# Mutations in a minibinder against an ImmA/IrrE family metallo-endopeptidase

The site on this Lactobacillaceae ImmA/IrrE family metallo-endopeptidase mixes aromatic and aliphatic side chains with charged groups and exposed loop backbone. A 74-residue, two-helix minibinder must cover the nonpolar surface without stranding polar groups. All structures and binding outcomes described here come from computation, not measurement.

Target sequence: MNDFIKSIVKTVTERYGTSDPFVIADKSGISIRYVPFDKEPLGQAINFHGQPMILIADILKDSRQRYFVCAHELGHAIEHEDLAGYYASNNHNKGKIEVEADKFAVVLLSELYVEENDDYPHNWSDLVHSYGFPSWNGSQII

Starting binder: MSRRERRERFIYLAMELGSLVKMINNAEKIIVSLRKQIKRSPSPELEEMLKVYKNKYREAVRQKRKLEREWRAL

Computed backbone of the complex, before any changes:
Amino acid sequence: MNDFIKSIVKTVTERYGTSDPFVIADKSGISIRYVPFDKEPLGQAINFHGQPMILIADILKDSRQRYFVCAHELGHAIEHEDLAGYYASNNHNKGKIEVEADKFAVVLLSELYVEENDDYPHNWSDLVHSYGFPSWNGSQII
Amino acid sequence: MSRRERRERFIYLAMELGSLVKMINNAEKIIVSLRKQIKRSPSPELEEMLKVYKNKYREAVRQKRKLEREWRAL
């Protein structure tokens, strides 16, 4: 799983010269549109009449979180384009797909962090602030 | 540790922490929901589910703290 995801990220980064998910989408012919989703979803990968598209909630247009959402949906879009036969031959559930796309986004944007800063992030919080990675506030519910 | 090894370790830690943060947030939502259900209609089955998710939550937090220490040591 993790080695497969790292291999995909390496392939797309080498092919397009960057780990920036917006640039990769542009160069690979995946359209990005900002749409007025109510509260959910924050993003969606679709294929509209043969055109792969990534939809992002328009409330994220000026948010760093647009990066994590775009990278997550890019993972889905690339799998749809490159692995259509793979998914047809491998039974999977919705939960497994979401985990794989999150891991794709984490690896891709971790590489983008190094690309943009010439250094590794010091902690998870650096990635949260840079690209809107998921966070946990440390609340005491138990 | 070489530069290559450090980079691979960082990526591994980021992937694992991403999964743990999602797991913790999900467990929190489920625990809150179970407590509300138990308050309205006490049930031994719901109490057992609550114990399971509280254990999952605690273990995930412990592992997250462990990995955060590893990250600081890179």

Each variant is compared with the parent sequence, the best design up to that point. Mutations are always in the binder, and the residues they contact belong to the target.

1. F10Q/L17T changes two first-helix residues: Phe10, which lies against Ser110, Tyr120 and Pro121, and Leu17, which rests on Trp124. The variant scores far below the parent. No reliable complex emerges, probably because polar side chains cover these rings poorly.

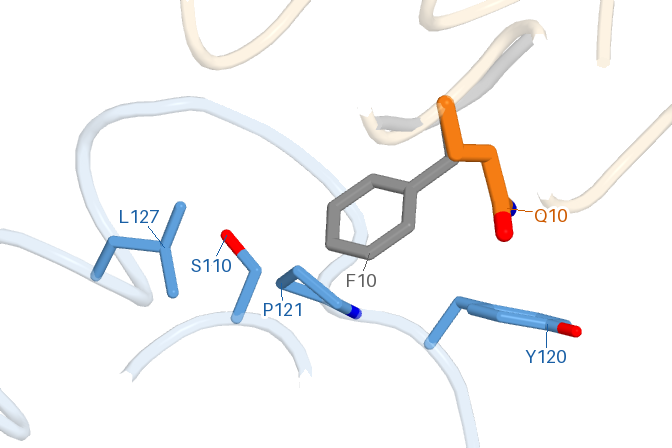
F10Q laid onto the parent's pose near Ser110, Tyr120 and Pro121, with the old side chain gray, the new one orange and target residues blue. Here and below, any dashes link polar atoms that lie close in one sampled model; the text goes by what most predictions agree on, which may be fewer bonds.

2. In I11L/E16R/R35W, the original Ile11 contacts Val107 and Ser110, Glu16 grazes Asn2, and Arg35 hydrogen-bonds to the Ile141 backbone. This variant ranks worse. Leu11 shifts to Lys6, Arg16 finds no lasting partner, and Trp35 trades the hydrogen bond for packing on Ile141. Either lost interaction could contribute.

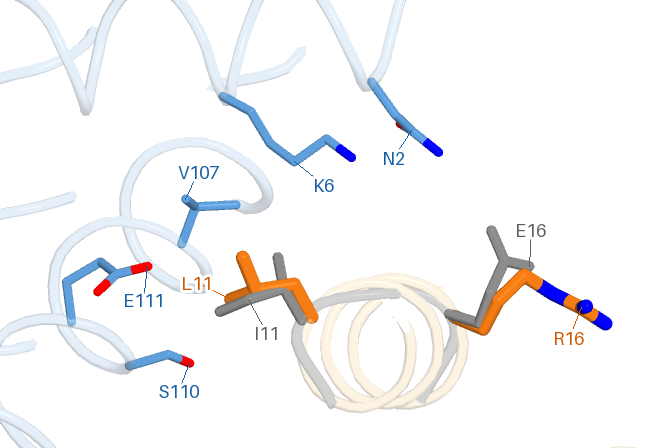
I11L and E16R with target Asn2, Lys6, Val107 and Ser110.

3. M15V/I24P/R35V alters Met15, which spans Asn2, Ile5, Lys103 and Val107, Ile24, which sits on Trp136, and Arg35, the partner of the Ile141 backbone. A weaker binder is expected. Val15 reaches only Lys103, and Val35 disengages. Pro24 still meets Trp136 but may distort the helix, since binder Asn25 and Glu28 lose hydrogen bonds to Ser135 and Trp136.

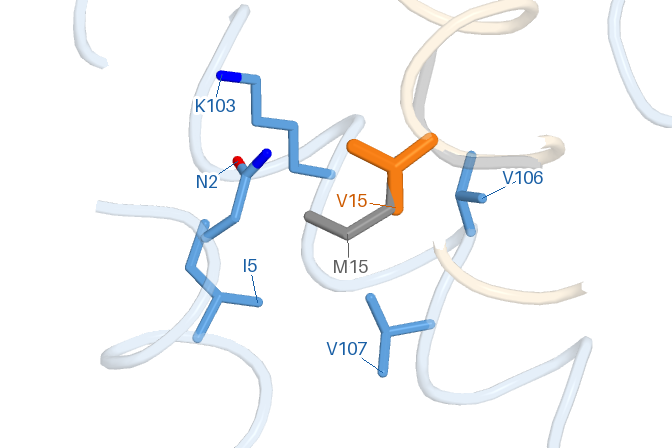
M15V with target Asn2, Ile5, Lys103 and Val107.

4. R7N/F10D/I24L replaces Arg7, salt-bridged to Glu111, along with Phe10 on the Tyr120–Pro121 patch and Ile24 on Trp136. The mutations are predicted to impair binding severely. The pose is unresolved, but Asn7 cannot form a salt bridge, and Asp10 would put a charge against nonpolar rings.

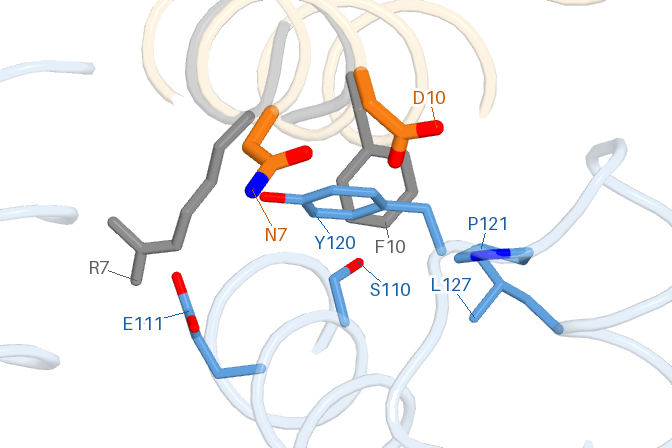
F10D and R7N laid onto the parent's pose near target Glu111, Tyr120 and Pro121.

5. R7F/M15Q/I24F changes the residues facing Glu111, the surface around Val107, and Trp136, respectively. It ranks far worse. Phe7 lies against Glu111, Val114 and Tyr120, Gln15 hydrogen-bonds to the Lys103 backbone, and Phe24 contacts Trp136. These contacts apparently cannot offset losing the salt bridge and the interactions of binder Glu28 and Tyr57 with Trp136.

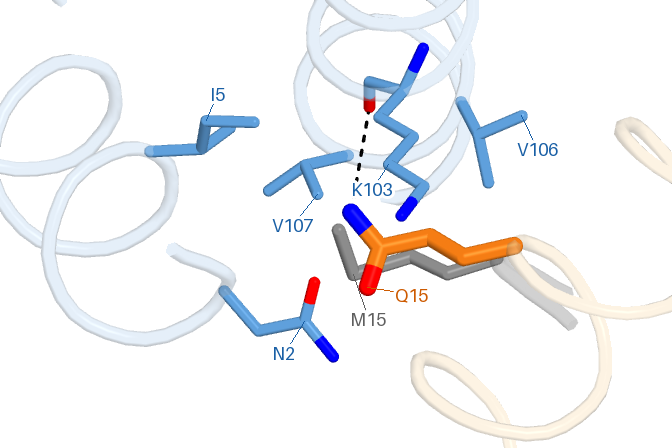
M15Q with target Lys103, Val106 and Val107.

6. K22H/W71S targets Lys22, which pairs with Asp102, and second-helix Trp71, which lies along the Pro121–Trp124 stretch and hydrogen-bonds to the backbone of Pro121 and His122. The result scores far below the parent, with no dependable pose. Serine is probably too small to replace the indole, and mostly neutral histidine is a poor partner for aspartate.

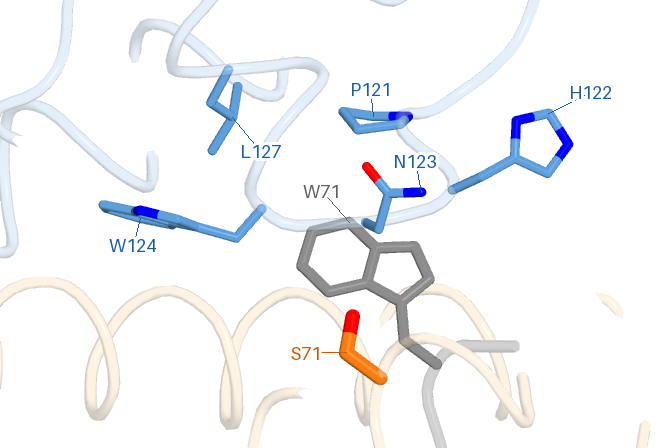
W71S with target Pro121, His122, Asn123 and Trp124.

7. I11V/R58S shortens Ile11, on Val107 and Ser110, and second-helix Arg58, on Ile142. Binding is predicted to be impaired. Val11 retains only Val107 and Ser58 scarcely reaches Ile142, suggesting that the smaller side chains leave surface uncovered.

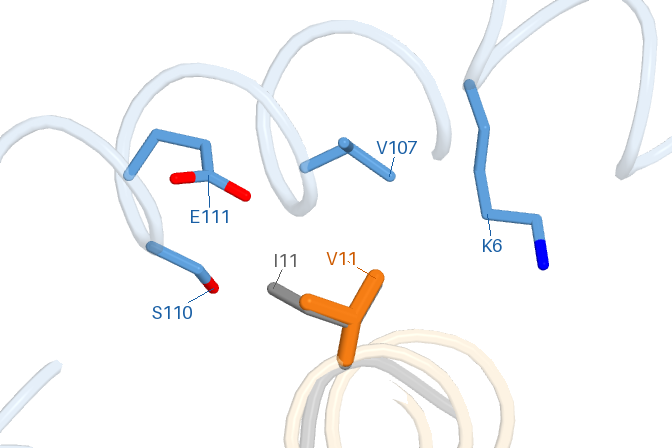
I11V with target Val107 and Ser110.

8. M15L/E48R changes Met15, over Asn2, Ile5, Lys103 and Val107, and second-helix Glu48, which has no stable partner. The variant ranks better and becomes the parent sequence. Leu15 exchanges Ile5 for Val106, while Arg48 stays off the interface and binder Ile11 loses Val107. Branched leucine may suit the neighbouring valines, although an indirect effect of Arg48 cannot be excluded.

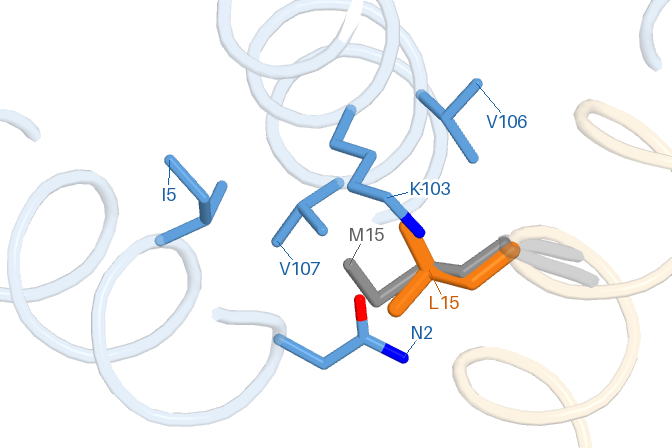
M15L with target Asn2, Ile5, Lys103, Val106 and Val107.

9. F10K/I24H replaces Phe10, now touching Ser110, Val114, Tyr120 and Pro121, and Ile24 on Trp136. This is expected to be a much weaker binder. No convincing arrangement is found, plausibly because both nonpolar patches receive polar partners.

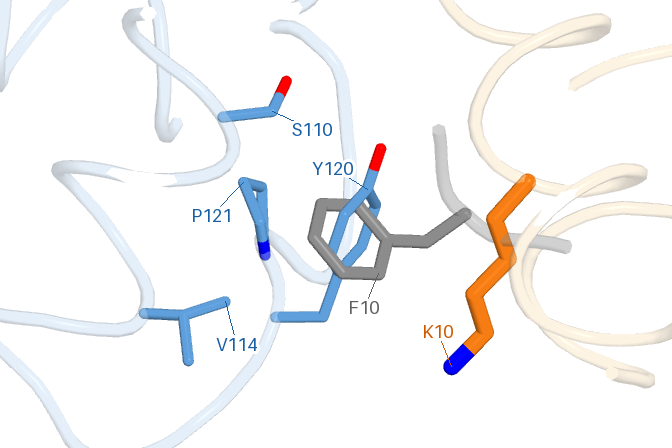
F10K with target Ser110, Val114, Tyr120 and Pro121.

10. In L15R/K22H/R65E, the original Leu15 covers Asn2, Lys103, Val106 and Val107, Lys22 pairs with Asp102, and Arg65 makes no steady contact. The variant ranks far worse. Arg15 keeps only Asn2 and Val107, and neither His22 nor Glu65 engages the target. Likely costs are the broken salt bridge and a positive charge near Lys103.

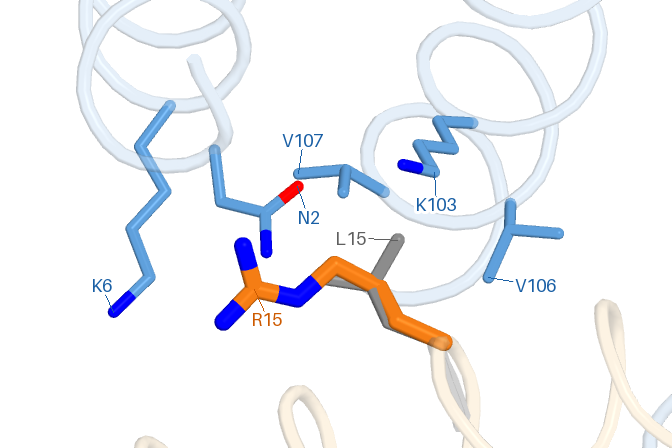
L15R with target Asn2, Lys103, Val106 and Val107.

11. R6I/F10V/L74A alters residues that all touch Tyr120: Arg6, Phe10 within its wider patch, and terminal Leu74, which also hydrogen-bonds to it through the backbone. The variant scores about level with the parent, which is retained. Ala74 lets go, but Ile6 and binder Arg7 contact Tyr120, and Val10 holds Tyr120 and Pro121. A smaller residue seems tolerable at position 10 if it is nonpolar, at least in this combination.

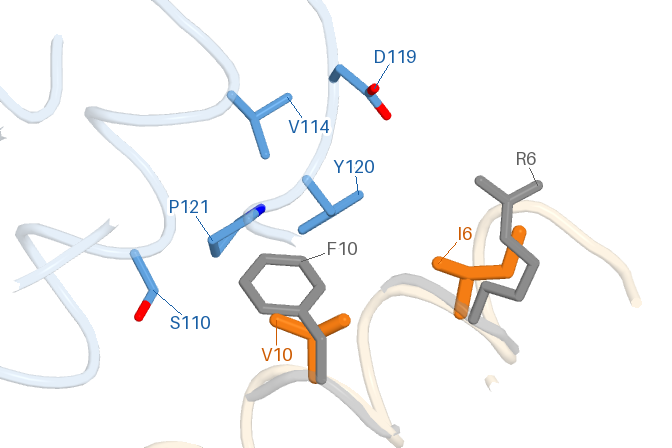
F10V and R6I with target Ser110, Val114, Tyr120 and Pro121.

12. F10R/W71Y changes Phe10 and Trp71, which both contact Pro121 and together cover its loop. A large impairment of binding is predicted, and the pose is uncertain. Arginine brings charge to a nonpolar patch, and tyrosine, though aromatic, may not reproduce the indole's shape and hydrogen bonding.

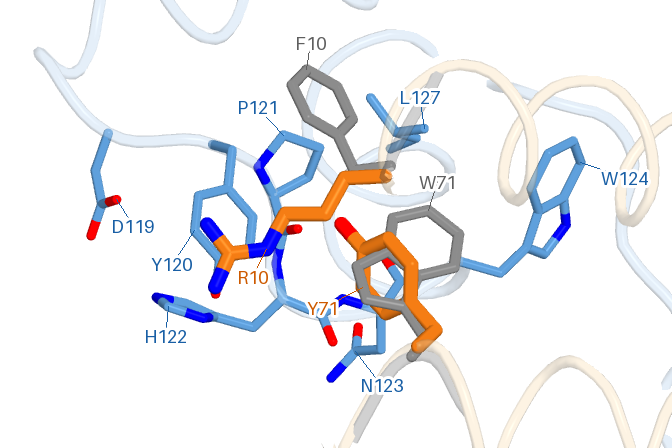
W71Y and F10R laid onto the parent's pose along target Tyr120 to Trp124.

13. F10R/N25H/R62K substitutes Phe10 on the Tyr120 patch, Asn25, hydrogen-bonded to the Ser135 backbone, and Arg62, which lacks a steady partner. It scores far below the parent and cannot be placed reliably. Arg10 is the main suspect, given the other polar substitutions there, though it is never tested alone.

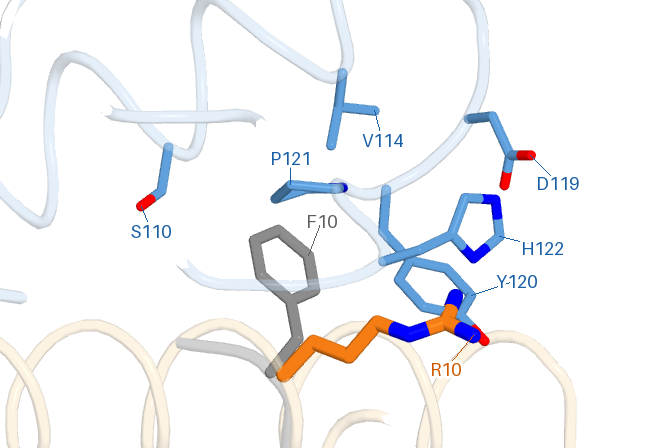
F10R laid onto the parent's pose near target Val114, Tyr120 and Pro121.

14. V32Y/K54E changes Val32, which brushes Ile141, and Lys54, which lies against Ile142. The ranking is essentially unchanged, and the parent stays. Tyr32 makes no lasting contact, while Glu54 still meets Ile142, suggesting that this contact depends little on charge. Binder Tyr57 loses Trp136 but hydrogen-bonds to the Ile141 backbone.

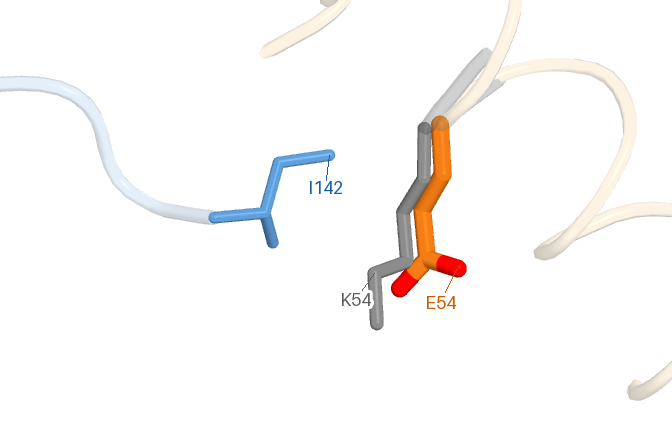
K54E with target Ile142.

15. V61K/W71N mutates second-helix Val61, on Trp136, and Trp71, along Pro121–Trp124. A far weaker binder is expected, and no credible pose results. Asparagine can donate hydrogen bonds but lacks the indole's broad face, while lysine may suit Trp136 less well than valine.

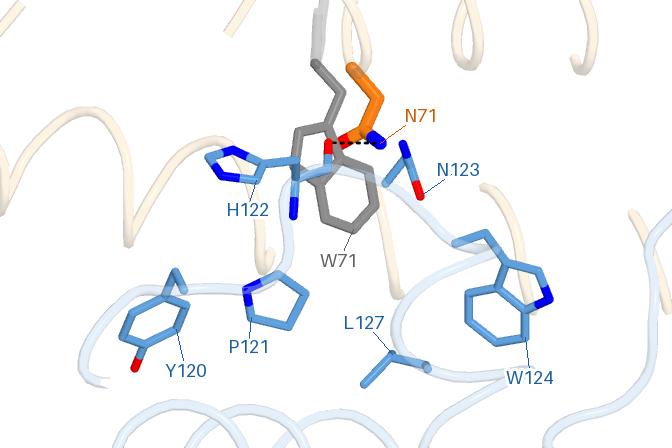
W71N with target Pro121, His122, Asn123 and Trp124.

16. G18H/N25L/R58Y replaces Gly18, marginally touching Trp124, Asn25, bonded to the Ser135 backbone, and Arg58, now only skimming Ile142. The mutations are predicted to improve binding and are carried forward. His18 reaches Phe68, Asp102, Val106, Trp124 and Pro134, apparently filling space that glycine leaves empty. Leu25 gives up the hydrogen bond to rest on Trp136, and Tyr58 lies against Ile142. Added packing probably explains the gain, but no variant separates the contributions.

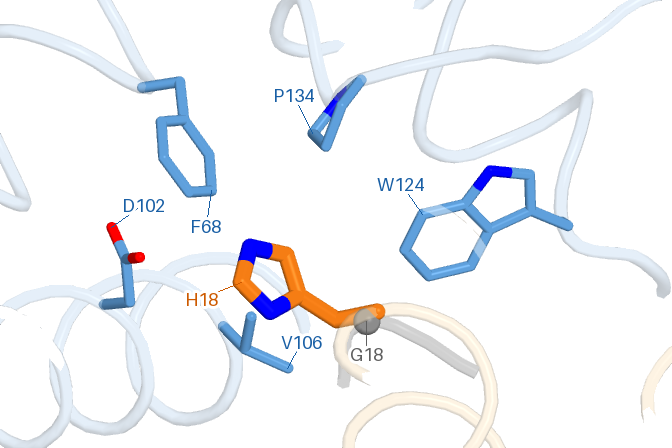
G18H with target Phe68, Asp102, Val106, Trp124 and Pro134.

The best design, M15L/G18H/N25L/E48R/R58Y, ranks better than the start and has a confidently predicted interface.

Final binder: MSRRERRERFIYLALELHSLVKMILNAEKIIVSLRKQIKRSPSPELERMLKVYKNKYYEAVRQKRKLEREWRAL

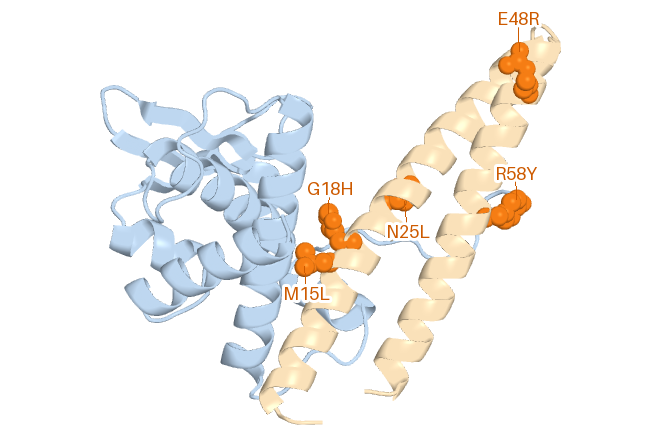
The final complex, with the target pale blue, the binder pale orange and side chains that differ from the start as orange spheres.

Because mutations are always combined, preferences at single positions remain inferences. The predictions favor a nonpolar residue at binder position 10 against target Tyr120 and Pro121, isoleucine at 11, leucine at 15 over Val106 and Val107, and tryptophan at 71 along the Pro121–Trp124 stretch. Binder Leu17 and Val21 cover Trp124, while Ile24 and Val61 cover Trp136. The best-ranked combination adds histidine at 18 between Val106 and Trp124, leucine at 25 on Trp136, and tyrosine at 58 on Ile142.

Among polar contacts, the predictions favor keeping binder Arg7 and Lys22 opposite target Glu111 and Asp102, and Arg35 near the target's terminal backbone. Binder positions 6, 32, 54 and 74 appear more permissive. They disfavor polar or charged residues at 10 and 15, smaller replacements for Trp71, and proline within the first helix.